# Designing a minibinder against ClpS

The target is ClpS from Thiomonas arsenitoxydans, an adapter protein for the ATP-dependent Clp protease. The site is a largely helical surface with a short stretch of loop, where hydrophobic side chains lie among glutamines and arginines. A 78-residue minibinder meets it with its third and fourth helices.

Target sequence: MKTFGASIAEAEVLRPTMKTLVMHNAEDVSFQQVWAVLGRAFHFPIQITRQIALQAHREGTADVFTASREVIEAKRSVCDRAAETEGCPQLMFSMRDA

Starting binder: MEEFIERGRRKLEELKKSGPKNYEEIILNFIEEELKGMSLEERVEYLDKMVDIALELGDYDVASSIFDMYNEAKKELQ

Predicted starting complex, target first:
Amino acid sequence: MKTFGASIAEAEVLRPTMKTLVMHNAEDVSFQQVWAVLGRAFHFPIQITRQIALQAHREGTADVFTASREVIEAKRSVCDRAAETEGCPQLMFSMRDA
Amino acid sequence: MEEFIERGRRKLEELKKSGPKNYEEIILNFIEEELKGMSLEERVEYLDKMVDIALELGDYDVASSIFDMYNEAKKELQ
Repeated sequence: MKTFGASIAEAEVLRPTMKTLVMHNAEDVSFQQVWAVLGRAFHFPIQITRQIALQAHREGTADVFTASREVIEAKRSVCDRAAETEGCPQLMFSMRDA
Repeated sequence: MEEFIERGRRKLEELKKSGPKNYEEIILNFIEEELKGMSLEERVEYLDKMVDIALELGDYDVASSIFDMYNEAKKELQ
């Protein structure tokens, strides 16, 4: 190990960066569309999907899933493409620090 | 239970068509009246189905209110 330059960057390399996938409220999106979109990336029980959809409506956003940055980037990409496929491209997803 | 669910569906559909300003209050009062004769287990089952119906009709505000009632009933059942 190098004796110089020990830093926050070295600590970040040793631990995975955790992110949270966030779903944003969108107009003119049905629950069936939300169910189909999230179903492409996840296998949530319907009760969890209900909670996510209603929280997004009520609060503007809902936390969907927390994992490493690489996992969340992959899940976000799946959800973005599924939203296009299901006819609801306005259903937006973002990523925030866990 | 099917009779309760069917009445609830028809009420929501009727109110959505007529569009009164206070329809959320009307439907929630309707639901509260229907619940009076139900056991806790029946209330949980009824409210679960009514959340789905409200979501199917795209009425997220009503669905959100019914979901709160469902969660309270489910907590008491446990």

All structures and effects on binding described here are computed, and none has been checked by experiment.

Initially, the binder's Asp48 and Asp52 form salt bridges with target Arg50, while its Ser64 and Asp68 engage target Arg58. Between them, binder Leu55 and Tyr60 rest against target Phe31. Each mutant is compared with the parent sequence, meaning the best design up to that point.

## The approaches to target Arg50 and Arg58

The first mutant, with alanine in place of the binder's Val51 and aspartate in place of its Ser64, ranks far lower. In the parent, Val51 only grazes target Arg50, and Ser64 hydrogen-bonds to target Arg58 through both side chain and backbone. The mutant cannot be docked reliably, and this pairing alone cannot separate the two edits.

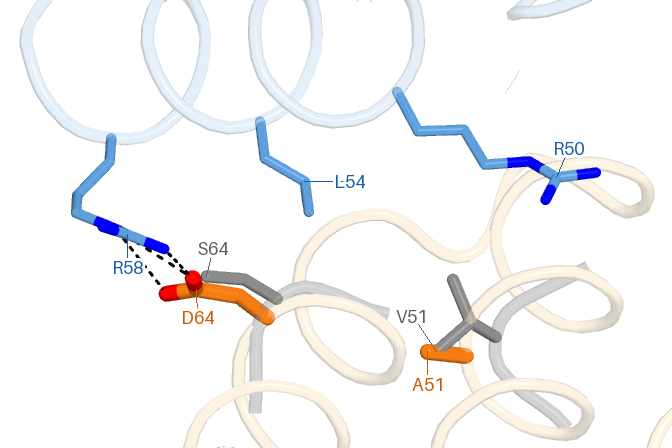
Alanine in place of Val51 and aspartate in place of Ser64 near target Arg50, Leu54 and Arg58, with old side chains gray, new ones orange and target residues blue. These views use one predicted model apiece and draw its polar contacts as dashes; the text counts only contacts that most of the models share.

Tyrosine in place of binder Val51 is predicted to weaken binding greatly. The slight contact with target Arg50 gives way to an uncertain binding arrangement. A large phenolic ring may not fit the space occupied by a compact, branched side chain.

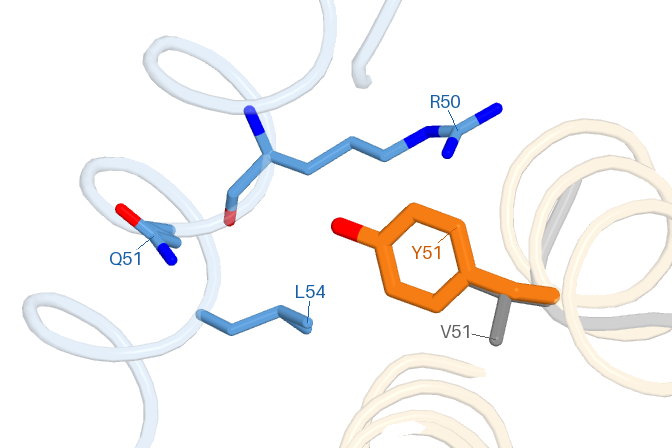
Tyrosine in place of Val51, overlaid on the parent's pose, with target Arg50, Gln51 and Leu54.

With only aspartate in place of binder Ser64, the design ranks lower. A carboxylate seems a natural partner for target Arg58, but it replaces an existing hydrogen-bonding group, and no dependable complex emerges. Complementary charge is not enough in this parent.

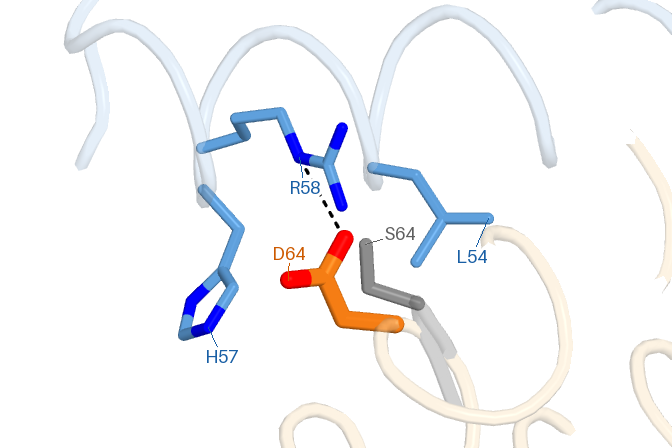
Aspartate in place of Ser64, with target Leu54, His57 and Arg58.

Alanine in place of binder Val51, also on its own, ranks far lower. The model again fails to settle on a placement, a severe result for a residue that merely brushes target Arg50. Since both shrinking and enlarging it hurt, valine may provide a close fit that supports the surrounding helices.

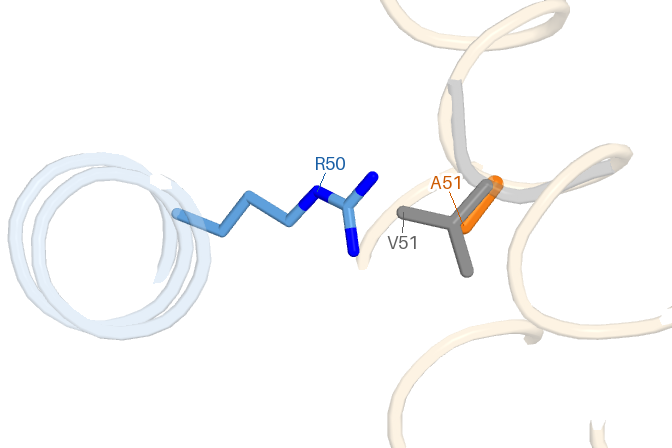
Alanine in place of Val51, superimposed on the parent's pose beside target Arg50.

## The face from target Phe31 to Leu54

Combining valine in place of binder Ala63 with tryptophan in place of binder Phe67 is predicted to weaken binding sharply. Ala63 lies at the fringe of target Leu54, and Phe67 leans on target Gln51 and Leu54. The mutant has no trustworthy docking. Both edits add bulk around the same leucine, so crowding is plausible, though either could be responsible.

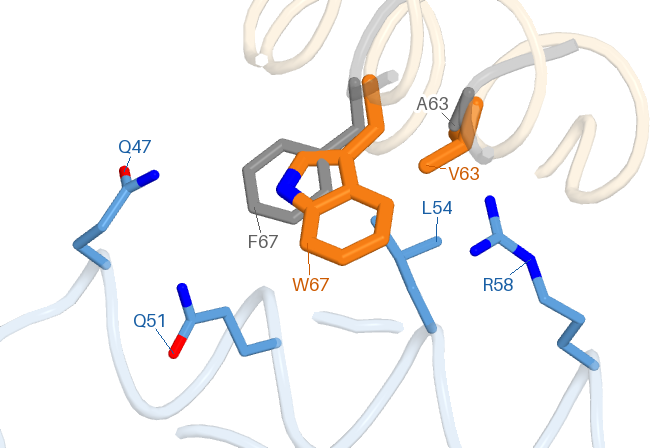
Valine in place of Ala63 and tryptophan in place of Phe67, overlaid on the parent's pose, with target Gln47, Gln51, Leu54 and Arg58.

A mutant carrying methionine in place of binder Leu55 and histidine in place of binder Tyr60 ranks much lower. Both original residues contact target Phe31, and Tyr60 also hydrogen-bonds to its backbone and lies against target His57. The new complex is too uncertain to interpret. A more flexible chain and a smaller, more polar ring may together cover this patch poorly.

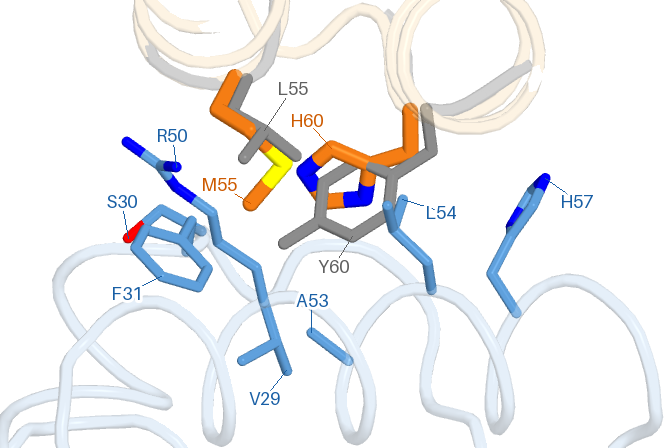
Methionine in place of Leu55 and histidine in place of Tyr60, set on the parent's pose, with target residues including Phe31, Leu54 and His57.

## Around target Ile46 and Arg50

Tryptophan in place of binder Asp48 brings a large predicted weakening of binding. The indole cannot reproduce the aspartate's salt bridge to target Arg50, and the binder's position becomes unclear. Lost charge, added bulk or both could be the cause. The starting design is still the parent sequence.

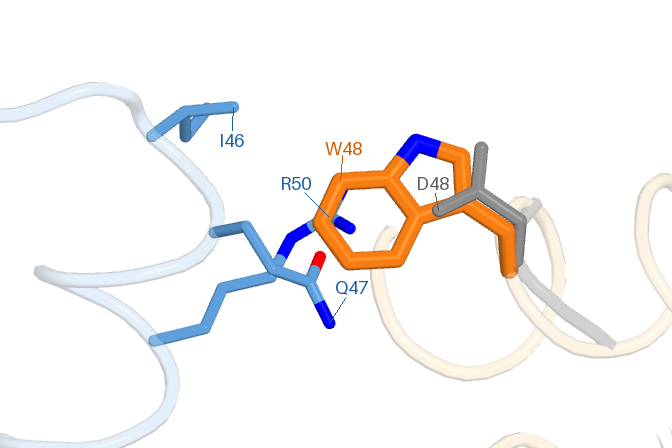
Tryptophan in place of Asp48, overlaid on the parent's pose, with target Ile46, Gln47 and Arg50.

Phenylalanine in place of binder Glu56, together with aspartate in place of binder Ser64, ranks far higher. Glu56 hardly reaches target Gln32, whereas Phe56 nestles against target Phe31, Gln32 and Ile46 and makes a backbone hydrogen bond with Gln32. Asp64 now forms a salt bridge with target Arg58. Elsewhere, binder Asp48 gains a backbone hydrogen bond with target Arg50, and binder Leu55 reaches target Leu54.

Because Asp64 alone ranks lower, the likely explanation is that the new ring covers hydrophobic surface that glutamate leaves unused. Phe56 is never tested alone, however, and the edits may cooperate. Both enter the parent sequence.

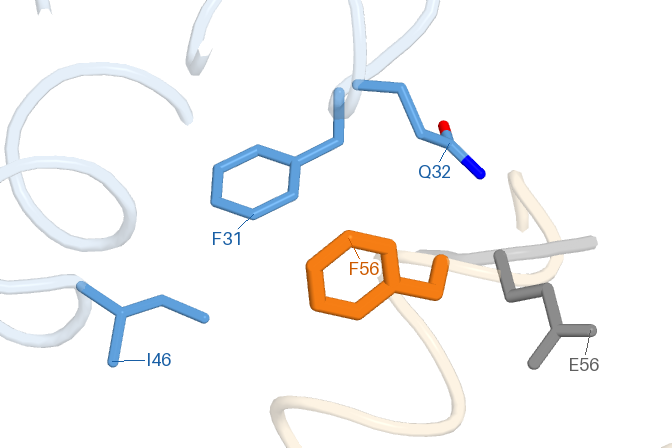
Phenylalanine in place of Glu56, with target Phe31, Gln32 and Ile46.

Asparagine in place of binder Asp52 is predicted to strengthen binding and is carried forward. The salt bridge with target Arg50 becomes a hydrogen bond, which does not by itself explain a gain. With binder Asp48 already pairing with that arginine, a neutral amide may ease repulsion between neighboring acids or cost less to remove from water.

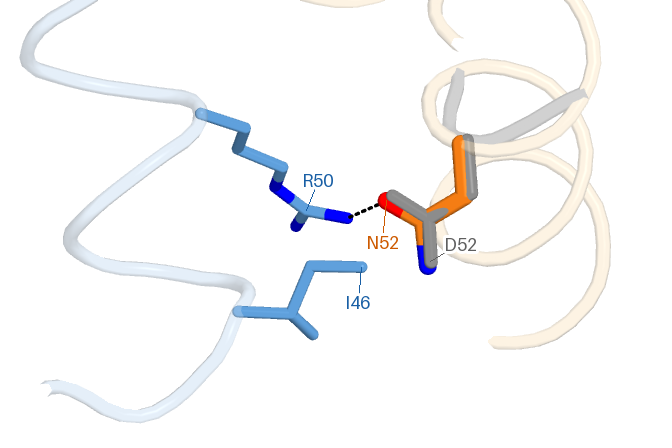
Asparagine in place of Asp52, with target Ile46 and Arg50.

## The central patch and its flanking arginines

The mutant with asparagine in place of binder Tyr60 and glutamine in place of binder Asp68 ranks far lower. In this parent, Tyr60 spans target Phe31, Ala53 and His57 and hydrogen-bonds to the Phe31 backbone, but Asn60 retains only the His57 contact. Gln68 just skims target Arg58, where Asp68 has a salt bridge. Aromatic packing and charge pairing disappear together, so their shares are unknown.

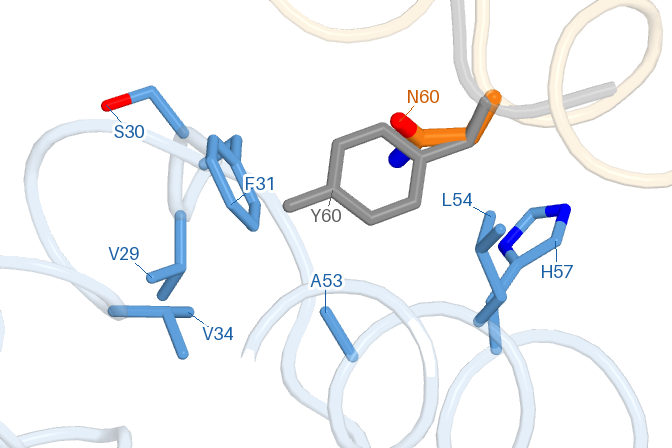
Asparagine in place of Tyr60, with target residues including Phe31, Ala53 and His57.

In the current parent, alanine in place of binder Val51 is again predicted to weaken binding markedly. Valine lightly contacts target Arg50 and Leu54. Alanine loses Leu54 but sits against Arg50, as binder Phe67 now does too. These contacts do not account for so large a drop, which may instead reflect looser packing within the binder.

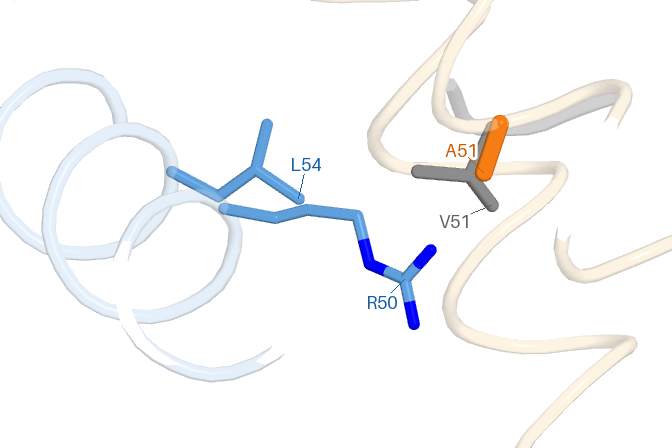
Alanine in place of Val51, with target Arg50 and Leu54.

Asparagine in place of binder Asp48, paired with arginine in place of binder Tyr60, ranks much lower. The edits remove the charge that pairs with target Arg50 and the ring that covers target Phe31, Ala53 and His57, leaving no credible model of the complex. A new positive charge may also be unwelcome on an arginine-bearing site, but neither edit is isolated.

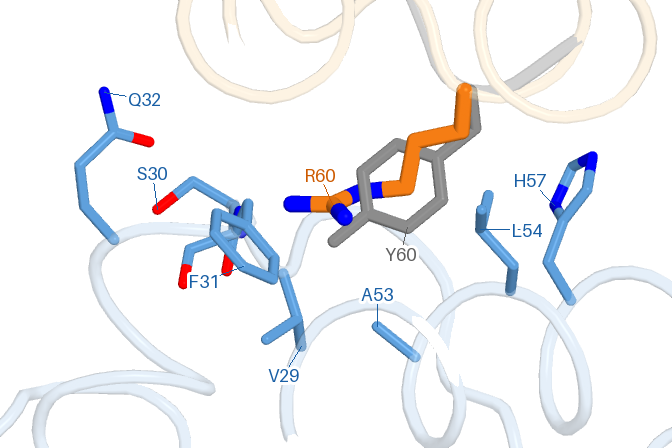
Arginine in place of Tyr60, superimposed on the parent's pose, with target residues including Phe31, Ala53 and His57.

Methionine in place of binder Leu55, this time alone, ranks lower. Both side chains contact target Phe31, Arg50 and Leu54, so a change of partners is not the reason. Branched leucine may fill the space better and give up less flexibility on binding.

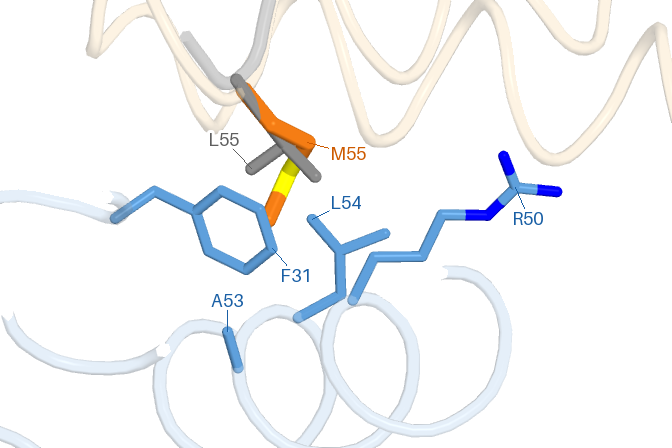
Methionine in place of Leu55, with target Phe31, Arg50, Ala53 and Leu54.

Predicted binding weakens greatly with phenylalanine in place of binder Val51. Valine's light contacts with target Arg50 and Leu54 are replaced by an unresolved docking. As phenylalanine and tyrosine both fare badly, the bulk of the ring is a likelier problem than tyrosine's hydroxyl.

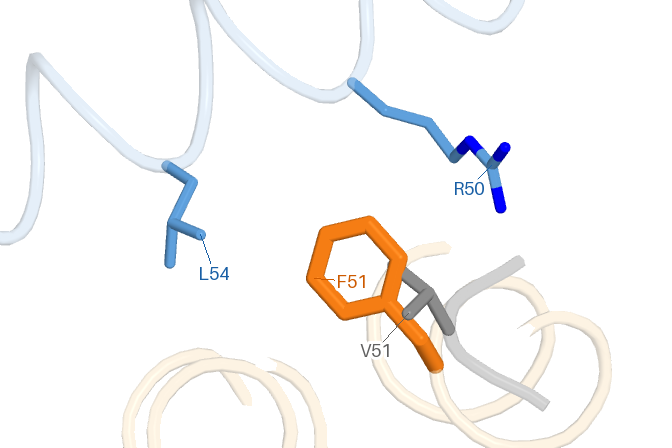
Phenylalanine in place of Val51, with target Arg50 and Leu54.

Serine in place of both Asp48 and Tyr60 of the binder ranks far lower. A small hydroxyl side chain can supply neither the salt bridge to target Arg50 nor broad cover for target Phe31, and the binder finds no convincing position. Either loss could matter.

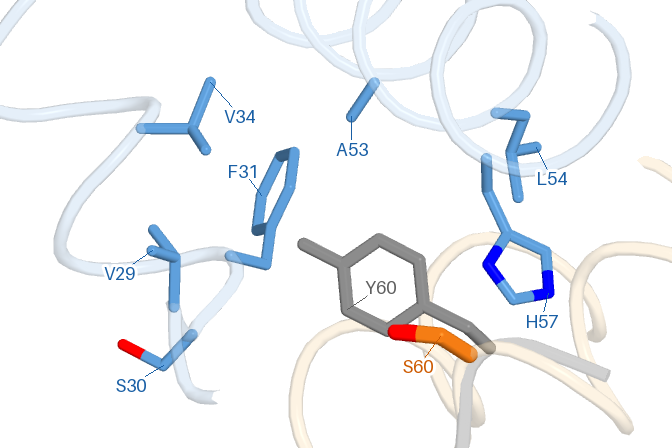
Serine in place of Tyr60, with target residues including Phe31, Ala53 and His57.

Tryptophan in place of binder Tyr60 is predicted to strengthen binding and is kept. The hydrogen bond to the backbone of target Phe31 is lost, but the indole maintains contact with target Phe31, Ala53 and His57 and extends to Ser30 and Leu54. Broad aromatic coverage appears to be worth more here than that bond, consistent with the lower ranks of the paired mutants carrying histidine, asparagine, arginine or serine.

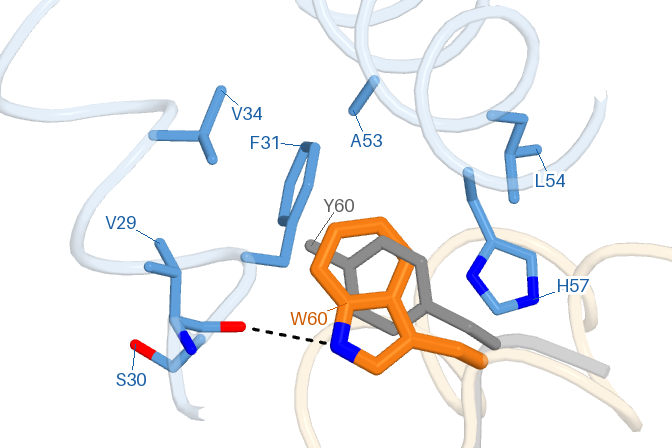
Tryptophan in place of Tyr60, with target residues including Ser30, Phe31, Ala53, Leu54 and His57.

## The interface as a whole

The best design carries Asn52, Phe56, Trp60 and Asp64. It ranks far higher than the starting binder, and its interface is modeled with confidence.

Final binder: MEEFIERGRRKLEELKKSGPKNYEEIILNFIEEELKGMSLEERVEYLDKMVNIALFLGDWDVADSIFDMYNEAKKELQ

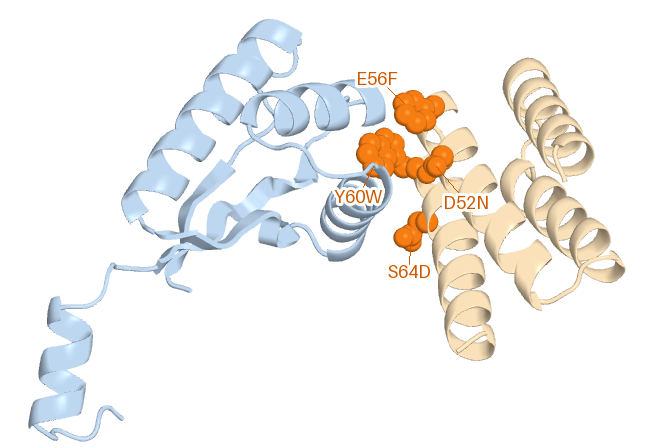
The whole final complex, with the target pale blue, the binder pale orange and side chains that differ from the start shown as orange spheres.

The predictions favor a hydrophobic center built around target Phe31. On the binder, that means phenylalanine at 56 reaching toward target Ile46, tryptophan at 60 spreading from target Ser30 to His57, and leucine at 55. Valine is preferred at binder position 51 despite its modest contacts.

At the flanks, the favored arrangement offers target Arg50 an acid at binder position 48 and a neutral amide at 52. Target Arg58 pairs with binder Asp64 and Asp68, although Asp64 ranks higher only in company with Phe56. Binder Phe67 lies against target Gln51 and Leu54, and binder Asp61, never edited, hydrogen-bonds to target His57.

The predictions argue against alanine or an aromatic ring at binder position 51, methionine at 55 and tryptophan at 48. On the weaker evidence of paired edits, they also disfavor small or charged residues at 60, removing the charge at 68, and enlarging 63 and 67 together.